Design review of an antibody Fv against PemK

A tryptophan on a strand of the growth inhibitor PemK, from an Actinomycetes bacterium, is the landmark of this site, and the starting antibody gathers much of its CDR-H3 loop around that indole ring. All structures and binding outcomes here come from prediction, and none has been measured.

Target sequence: MIPRTGEIWWVEYGQPHPQQPALQRPALVISPAEPETWSYENLVTIPFTKRNRNKFSEVQIDPSSDTGLSMTSWAQCELVRSMPSNSFLHRMGYIDSESWHRIRWTVQSFLDFD

Starting design: VH: QVQLVQSGAEVKKPGSSVKVSCKASGGTFDDLSISWVRQAPGQGLEWMGWINFVVGSANYAQKFQGRVIITADESSNTAYMELNSLKSEDTAVYYCAKIKFIEDYGDDMRLAILFDIWGQGTMVTVSS VL: DIVLTQTPLSLPVSLGDQASISCRSSQSLLFSDGKSFLHWYLQKPGQSPKLLIYKVSDRFSGVPDRFSGSGSGTDFTLKISRVEAEDLGVYFCSQDFSSSSLTFGAGTKLELK

Predicted structure:
């Protein structure tokens, strides 16, 4: 089993080191939930921030029982990043359909695939 | 009530391996994480590593990297710790502990990692 | 690794005494939000450890209010206002400043005189 598309996880974004503080945040998994033939050593994520920076590239996600978020967060769609699977600490929940579509449209707008 | 039940005591020879099991029961587990901690007789606690059952790959303490294998079976809610190339110094009680994460939303965000539920311990004795 | 040094290693008390246990970290455990990630566990004789206090001063569920924690950065204290027989055992401080390295102090044994 692996973290799947649409799940929200607490992820360790810093380099693991005994002398350095933990650098963690909620993140959305956007890598595809492909068949068992894929090796998922790394997963593609969009990190969340608690700071409202009023950027078009940041999508507001409200707290809910489905997402597992305890406070309003912003998905930083410009900061799409691949993370190794052992950086995934704790599953929080799942993104709602409306927020997923806003994130999808936002990411598409700066990846220039169409 | 959530409980962790470990496999029974073992007596091993130097150079052999031991595999201790830890079964979680009494709750609904959709994101279970288990840590392994040992305690030599009359000594303190030593963290060995942990695993998230969904992720399925473990994180190891530096000291144990290469000697310990931590695995999980999500279908049975059972974690395993295998310690290889045993020495007399590995004589200890081996505990599994469930991780409780506490969210901290200060200036930056992180989880506090706490051990809220512990197994009963498994005595492993390494002697010739 | 971050070293936690506990003092004293043995603390003889009479029931009803106040007890104070110190934990000192080899480096600051202070996070950017002003909180420190230091925790306390109690291991009663013949039992598994139990979580007592987390993030310096927060009591875990079911822990009596005679237990209190204080400190910041490198120096931390656990206090018991009135020791009861059920409080005897070994107290460990622990830290999770890094998610890749968790360490414990050597323990302080609280025992009757």
């Amino acid at each position: 089993m692996i973290p799947r598309t649409g799940e929200i996880w607490w992820v360790e974004y810093g380099q693991p080191h005994p002398q350095q503080p933990a650098l963690q945040r909620p993140a959305l998994v956007i890598s595809p939930a492909e068949p068992e033939t894929w090796s998922y050593e790394n997963l593609v994520t969009i990190p969340f921030t608690k700071r409202n920076r009023n950027k078009f590239s940041e999508v507001q996600i409200d707290p809910s029982s489905d997402t597992g978020l305890s406070m309003t967060s912003w998905a930083q769609c410009e900061l799409v990043r691949s993370m190794p699977s052992n950086s995934f600490l704790h599953r929080m929940g799942y993104i709602d359909s409306e927020s997923w579509h806003r994130i999808r449209w936002t990411v598409q707008s700066f990846l220039d695939f169409d | 009530q959530v409980q962790l039940v470990q496999s029974g005591a073992e007596v091993k020879k130097p150079g052999s391996s031991v595999k201790v099991s830890c079964k979680a029961s009494g709750g609904t587990f959709d994101d279970l994480s288990i840590s392994w901690v040992r305690q030599a007789p009359g000594q303190g606690l030593e963290w060995m590593g942990w695993i998230n059952f969904v992720v399925g790959s473990a994180n190891y303490a530096q000291k144990f990297q290469g000697r310990v294998i931590i695995t999980a079976d999500e279908s049975s809610n059972t974690a395993y710790m295998e310690l290889n190339s045993l020495k007399s110094e590995d004589t200890a009680v081996y505990y599994c502990a469930k991780i409780k994460f506490i969210e901290d939303y200060g200036d930056d965000m992180r989880l506090a990692i706490l051990f809220d539920i512990w197994g009963q311990g498994t005595m492993v004795t390494v002697s010739s | 690794d971050i070293v936690l040094t506990q003092t004293p290693l043995s603390l003889p008390v009479s029931l009803g005494d106040q007890a104070s246990i110190s934990c000192r970290s080899s480096q600051s455990l202070l996070f950017s939000d002003g909180k420190s990630f230091l925790h306390w566990y109690l291991q009663k004789p013949g039992q598994s450890p139990k979580l007592l206090i987390y993030k310096v001063s927060d009591r875990f569920s079911g822990v009596p209010d005679r237990f209190s924690g204080s400190g910041s950065g490198t120096d931390f204290t656990l206090k018991i206002s009135r020791v009861e027989a059920e409080d005897l055992g070994v107290y460990f401080c622990s830290q999770d400043f890094s998610s890749s390295s968790l360490t414990f102090g050597a323990g302080t044994k609280l025992e009757l005189k």

Binder residues carry the prefix H: for the heavy chain or L: for the light chain, and target residues have no prefix. Numbering is sequential along each chain and follows no antibody scheme. The starting design is the first running best.

For predicted binding to the target, L to Y at position H:111 with S to Y at position L:98 is very harmful. H:L111 in CDR-H3 rests against W10 and L89 while its backbone hydrogen bonds to Q24, and L:S98 in CDR-L3 bonds to the H17 backbone beside P18. Either tyrosine could crowd its site, but the mutant has no reliable pose to show this. Neither is kept.

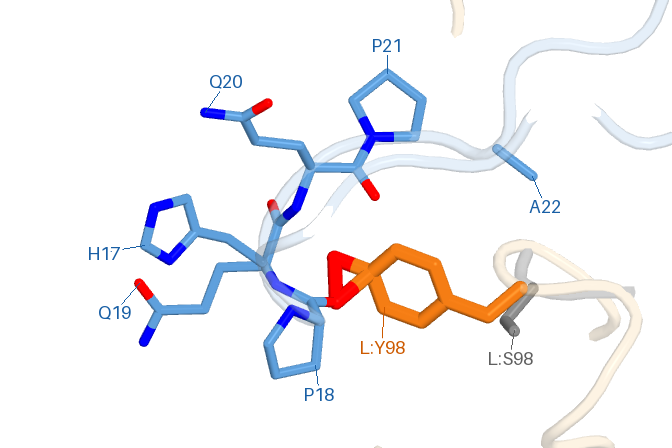
S to Y at position L:98, with the old side chain in gray, the new one in orange and target residues H17 to A22 in blue. Dashes in these pictures mark polar contacts in a single prediction; the description keeps to bonds found in a majority of the models.

In this model, R to Y at position H:110 with L to W at position H:111 appears to leave the binder far worse at binding the target. H:R110 lies against Q24, next to the leucine. Adjacent large rings may be too bulky for this stretch of loop, though the new contacts cannot be placed with confidence. The pair is dropped.

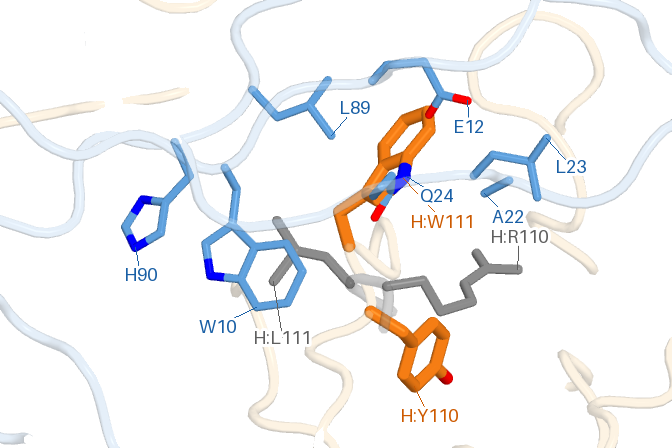
R to Y at position H:110 and L to W at position H:111, laid onto the earlier pose near W10, Q24 and L89.

Once D to E at position H:30 and F to V at position H:101 are introduced, the design becomes a much weaker predicted binder. H:D30 in CDR-H1 bonds to R91 through its backbone, and H:F101 in CDR-H3 covers L89 and H90. Valine may be too short to replace that ring, but no dependable complex emerges and the two effects cannot be separated. Both are discarded.

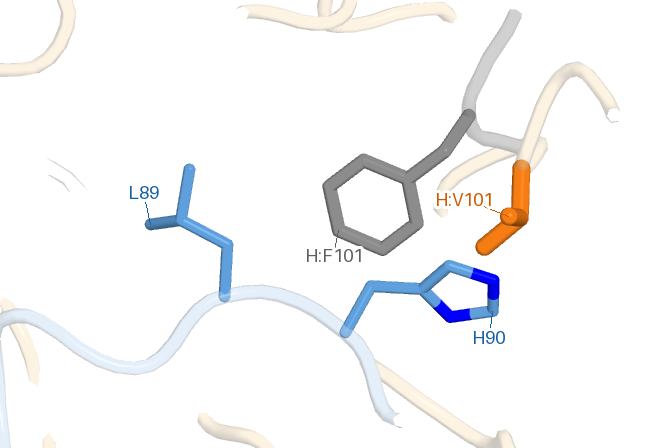
F to V at position H:101, laid onto the earlier pose beside L89 and H90.

In the mutant with G to H at position H:106, predicted recognition of the target is far poorer than in the running best. The glycine backbone hydrogen bonds to K50, whereas the mutant finds no convincing placement. This part of CDR-H3 probably needs the small size or backbone freedom of glycine, which stays.

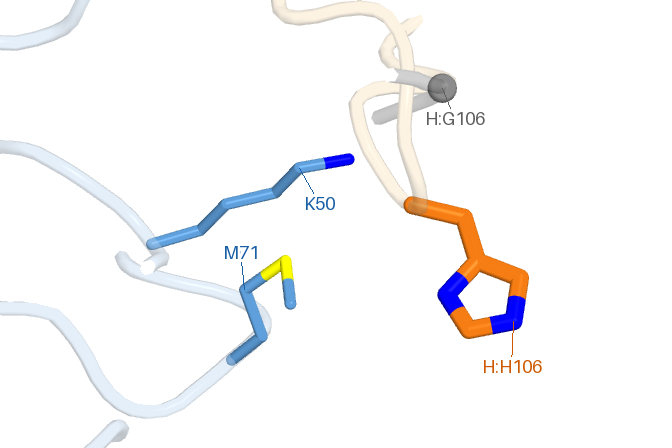
G to H at position H:106, laid onto the earlier pose beside K50 and M71.

The sequence containing R to T at position H:110 and L to V at position H:111 is predicted to bind much more loosely. Both new side chains are shorter and branch close to the backbone, so they may fall short of Q24, W10 and L89 or reshape the loop. The pose is too uncertain to tell, and the starting design stands.

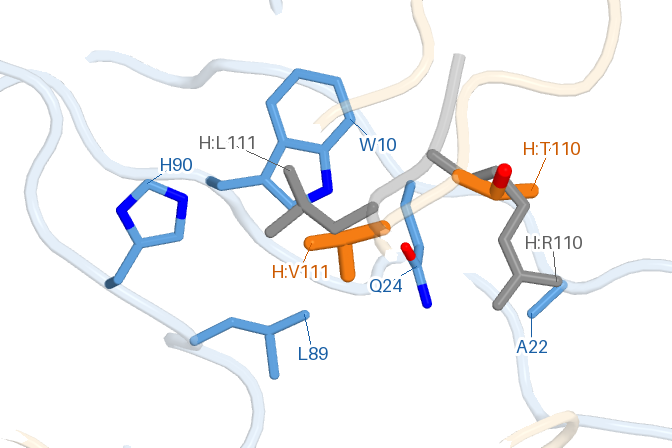
R to T at position H:110 and L to V at position H:111, with W10, Q24 and L89.

For modelled binding, D to G at position H:31 with S to I at position L:98 is severely harmful. H:D31 sits against H90 and R91, hydrogen bonding to the histidine and to the arginine's backbone. Glycine has no side chain to do this, and isoleucine lacks the hydroxyl that L:S98 offers H17. Either loss could explain why no clear pose forms, and neither substitution is kept.

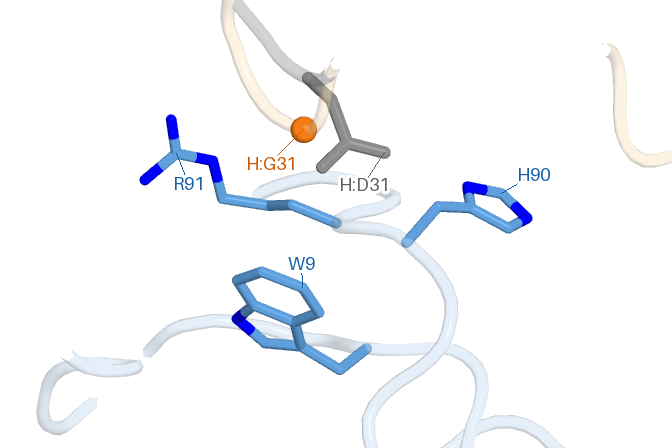
D to G at position H:31, with W9, H90 and R91.

In this model, R to H at position H:110 appears to leave the binder better at binding the target. Where arginine lies against Q24, histidine only grazes Q24 and W10. Elsewhere, L:Q27 gains a bond to the P18 backbone, L:F97 meets Q19 and L:S99 meets L89, while the heavy chain loses some contact with H90, S70 and P26. The local contacts do not explain the gain, though the compact ring may let the light chain settle closer. This mutant becomes the running best.

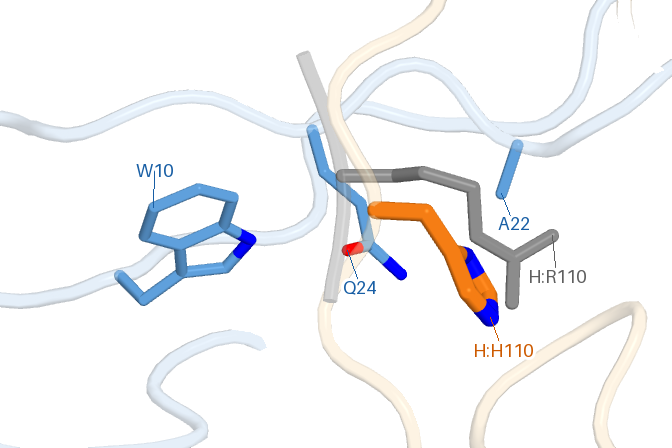
R to H at position H:110, with W10, A22 and Q24.

Once V to T at position H:54 and S to H at position L:98 are introduced, the design becomes a tighter predicted binder. Threonine, similar in shape to valine, keeps the CDR-H2 contact with W9 and adds I2. L:S98 by now only brushes E12 and Q15, whereas histidine fits against Q15, P18 and A22 and hydrogen bonds to Q15 and the Q20 backbone. A polar ring seems well suited to this loop of glutamines and prolines, although neither substitution is tested alone. Both are carried forward.

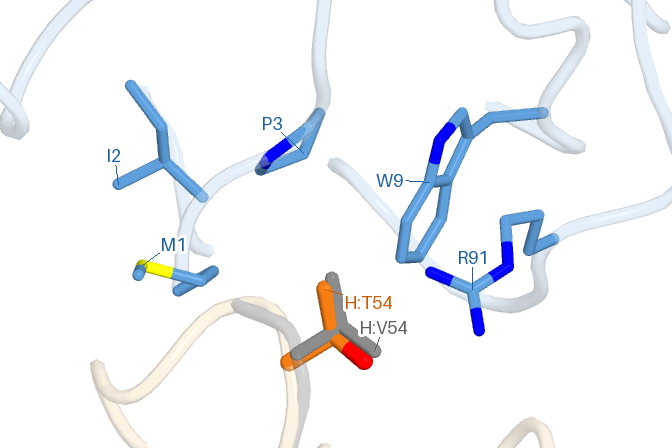
V to T at position H:54, with I2, P3, W9 and R91.

In the mutant with L to Q at position H:111 and F to S at position L:97, computed recognition is much poorer than in the running best. The leucine spans W10 and L89, and the phenylalanine lies along Q19, Q20 and P21. No trustworthy pose remains, plausibly because polar replacements remove nonpolar surface from both patches. The pair is set aside.

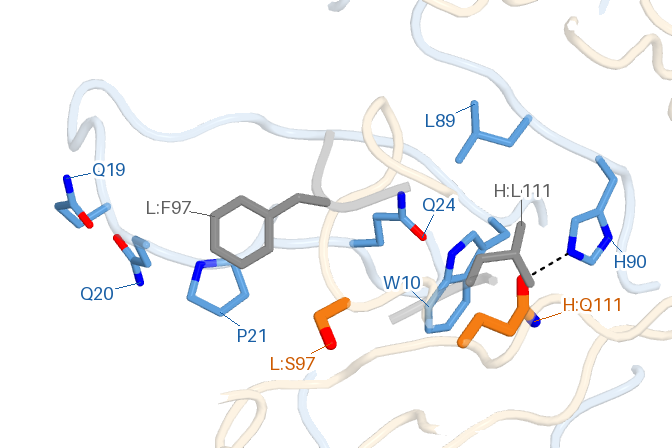
L to Q at position H:111 and F to S at position L:97, with W10, L89 and Q19 to P21.

The sequence containing F to H at position H:101 and E to R at position H:103 is expected to bind far more loosely. H:F101 leans on H90, and H:E103 both lies against W10 and hydrogen bonds to it. Histidine makes the first site more polar, while arginine reverses the charge at the second and cannot accept a bond from the indole. The mutant's contacts are unresolved, and it is not kept.

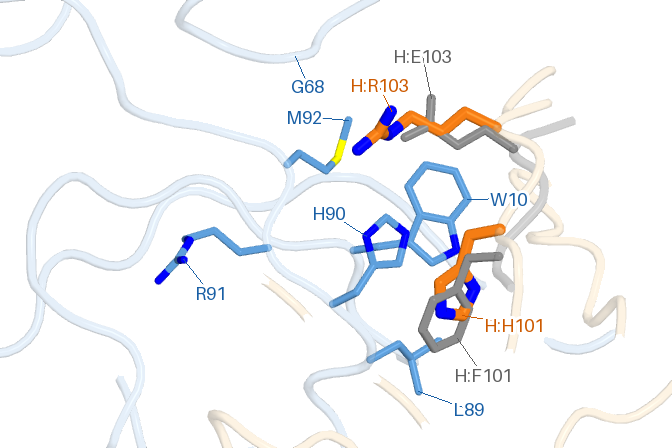
F to H at position H:101 and E to R at position H:103, with W10, L89 and H90.

For predicted binding, D to E at position H:30 with G to E at position H:106 is strongly harmful. The original residues use their backbones to bond to R91 and K50, respectively, and the mutant cannot be placed reliably. Given the earlier histidine at H:106, losing glycine may be enough to account for this. The running best is unchanged.

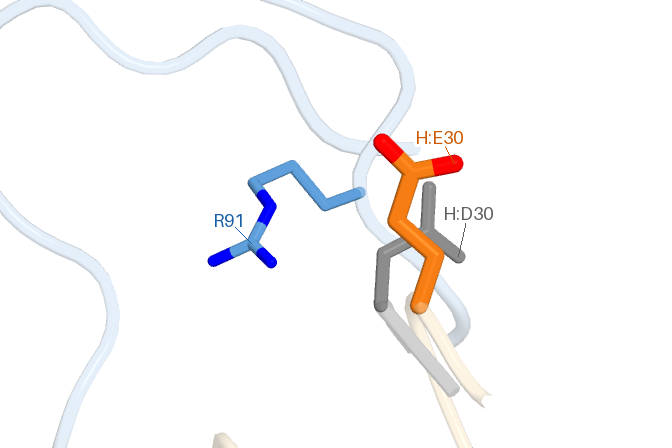
D to E at position H:30, beside R91.

In this model, E to N at position H:103 appears to leave the binder much worse at binding the target. Asparagine still touches W10 but no longer hydrogen bonds to it, and more distant contacts with H90 and N86 are lost too. This lone substitution suggests that the reach or charge of glutamate matters beyond simple contact with the ring. Glutamate stays.

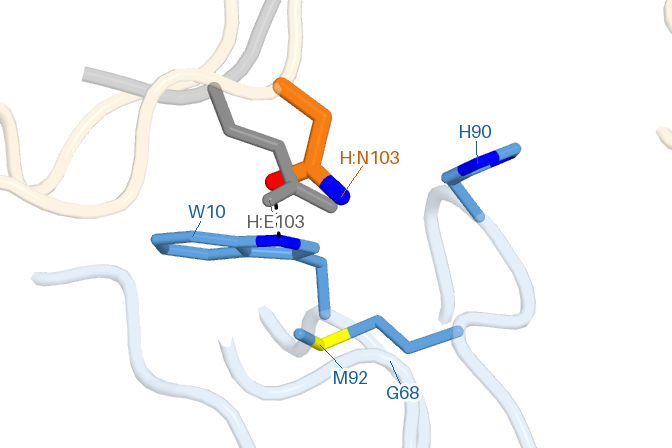
E to N at position H:103, with W10, G68, H90 and M92.

Once D to E at position H:30 and D to S at position H:104 are introduced, the design becomes a weaker predicted binder. H:E30 keeps the backbone bond to R91, while serine gives up the faint touch of H:D104 on W10. Next door, H:Y105 loses its backbone bond to K50, and new contacts with S70 and L89 apparently do not compensate. A shift in CDR-H3 is one possible cause, but H:E30 cannot be cleared. Both are dropped.

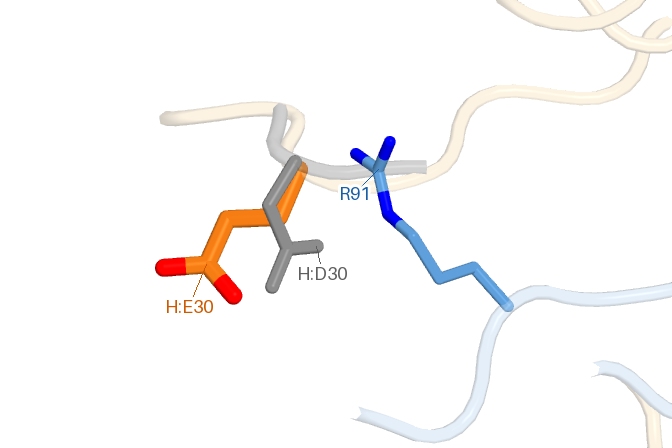
D to E at position H:30, with R91.

In the mutant with N to R at position H:52, predicted recognition falls far below that of the running best. The small asparagine in CDR-H2 nestles against W9. A long, charged arginine may not fit there, although there is no credible pose to confirm it. Asparagine is retained.

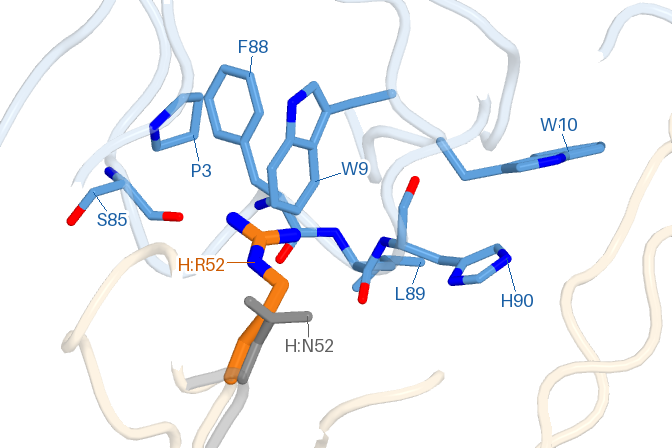
N to R at position H:52, laid onto the earlier pose near W9, F88 and L89.

The sequence containing D to N at position H:31 and S to A at position L:99 is predicted to bind more tightly. Asparagine preserves the aspartate's contacts with H90 and R91, so these seem not to need a charge. Alanine loses the serine's side-chain bond to E12, keeps the backbone bond and meets the nonpolar L89. Around R91, H:D30 trades its backbone bond for a salt bridge, and H:T54 gains a hydrogen bond while leaving I2. The credit cannot be divided, and both substitutions join the running best.

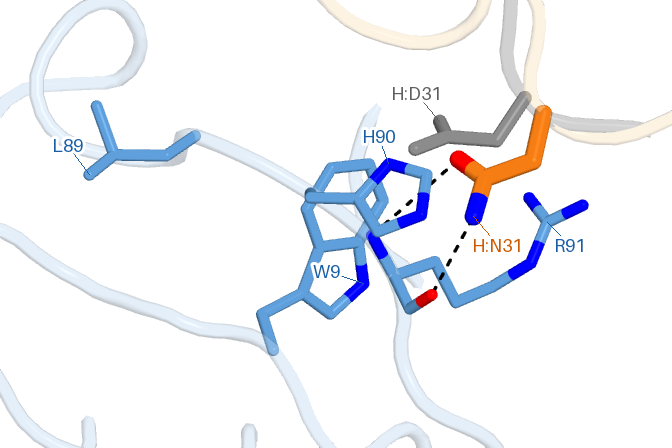
D to N at position H:31, with W9, L89, H90 and R91.

For computed binding, N to H at position H:52 with F to Q at position H:101 is very harmful. Histidine adds bulk where asparagine meets W9, and glutamine removes the aromatic face that meets H90. Either could be responsible, and the complex is too poorly defined to say which. Neither is kept.

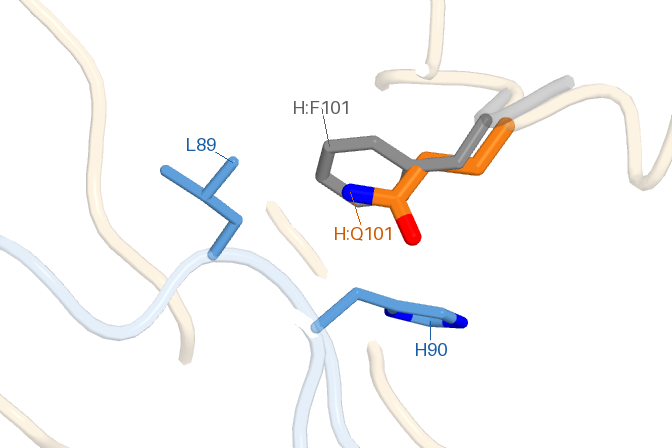
F to Q at position H:101, laid onto the earlier pose beside L89 and H90.

In this model, F to Y at position L:31 appears to leave the binder about as good at binding the target as before. Either ring in CDR-L1 rests on P21, a common pairing of aromatic and proline, and the added hydroxyl makes no evident bond. The running best keeps phenylalanine.

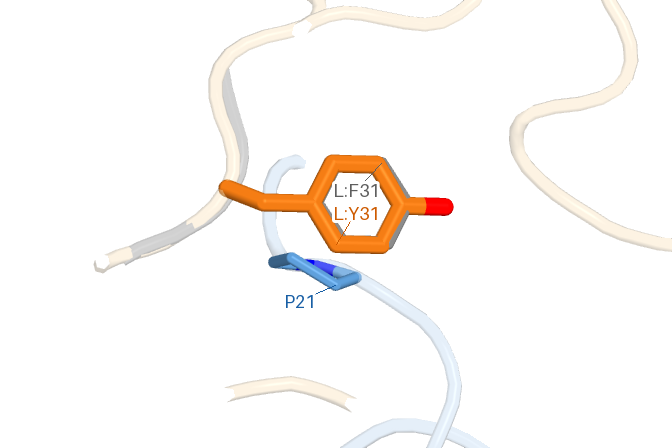
F to Y at position L:31, beside P21.

The best design overall carries H:N31, H:T54, H:H110, L:H98 and L:A99. It is predicted to bind far better than the start, and its interface is modelled with confidence.

Final design: VH: QVQLVQSGAEVKKPGSSVKVSCKASGGTFDNLSISWVRQAPGQGLEWMGWINFTVGSANYAQKFQGRVIITADESSNTAYMELNSLKSEDTAVYYCAKIKFIEDYGDDMHLAILFDIWGQGTMVTVSS VL: DIVLTQTPLSLPVSLGDQASISCRSSQSLLFSDGKSFLHWYLQKPGQSPKLLIYKVSDRFSGVPDRFSGSGSGTDFTLKISRVEAEDLGVYFCSQDFHASSLTFGAGTKLELK

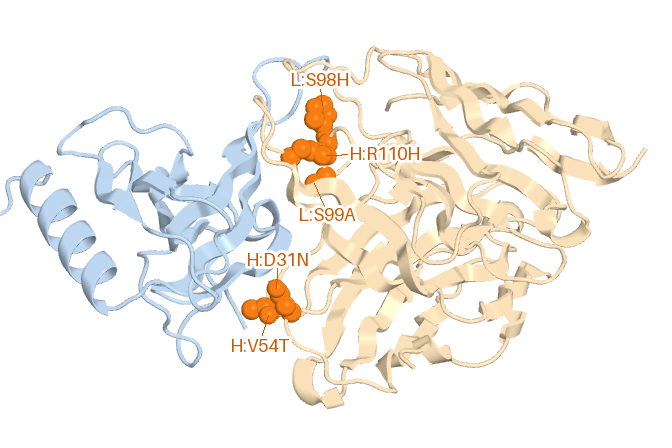
The whole final complex, with the target in pale blue, the binder in pale orange and side chains that differ from the start as orange spheres.

The predictions favor a binder that surrounds W10 with CDR-H3. That means glutamate at H:103 to bond to the indole, leucine at H:111 to bridge to L89, and glycine at H:106 beside K50. H:Y105 and H:M109 also contact W10 but are never varied. Histidine is preferred over arginine at H:110, where it hydrogen bonds to Q24 in the final complex.

Around W9, H90 and R91, the predictions favor compact polar residues, namely H:D30, H:N31, H:N52 and H:T54, along with phenylalanine at H:101. Along the target loop from Q15 to A22, they favor rings: phenylalanine or tyrosine at L:31, phenylalanine at L:97 and histidine at L:98, followed by a small alanine at L:99 facing L89.

The clearest things to avoid, each predicted from a lone substitution, are a bulky side chain at H:106, a shorter neutral one at H:103 and arginine at H:52. Every mutant that replaces H:L111 or H:F101 also fares far worse in the model, although each carries a second substitution, so those preferences are less firmly established.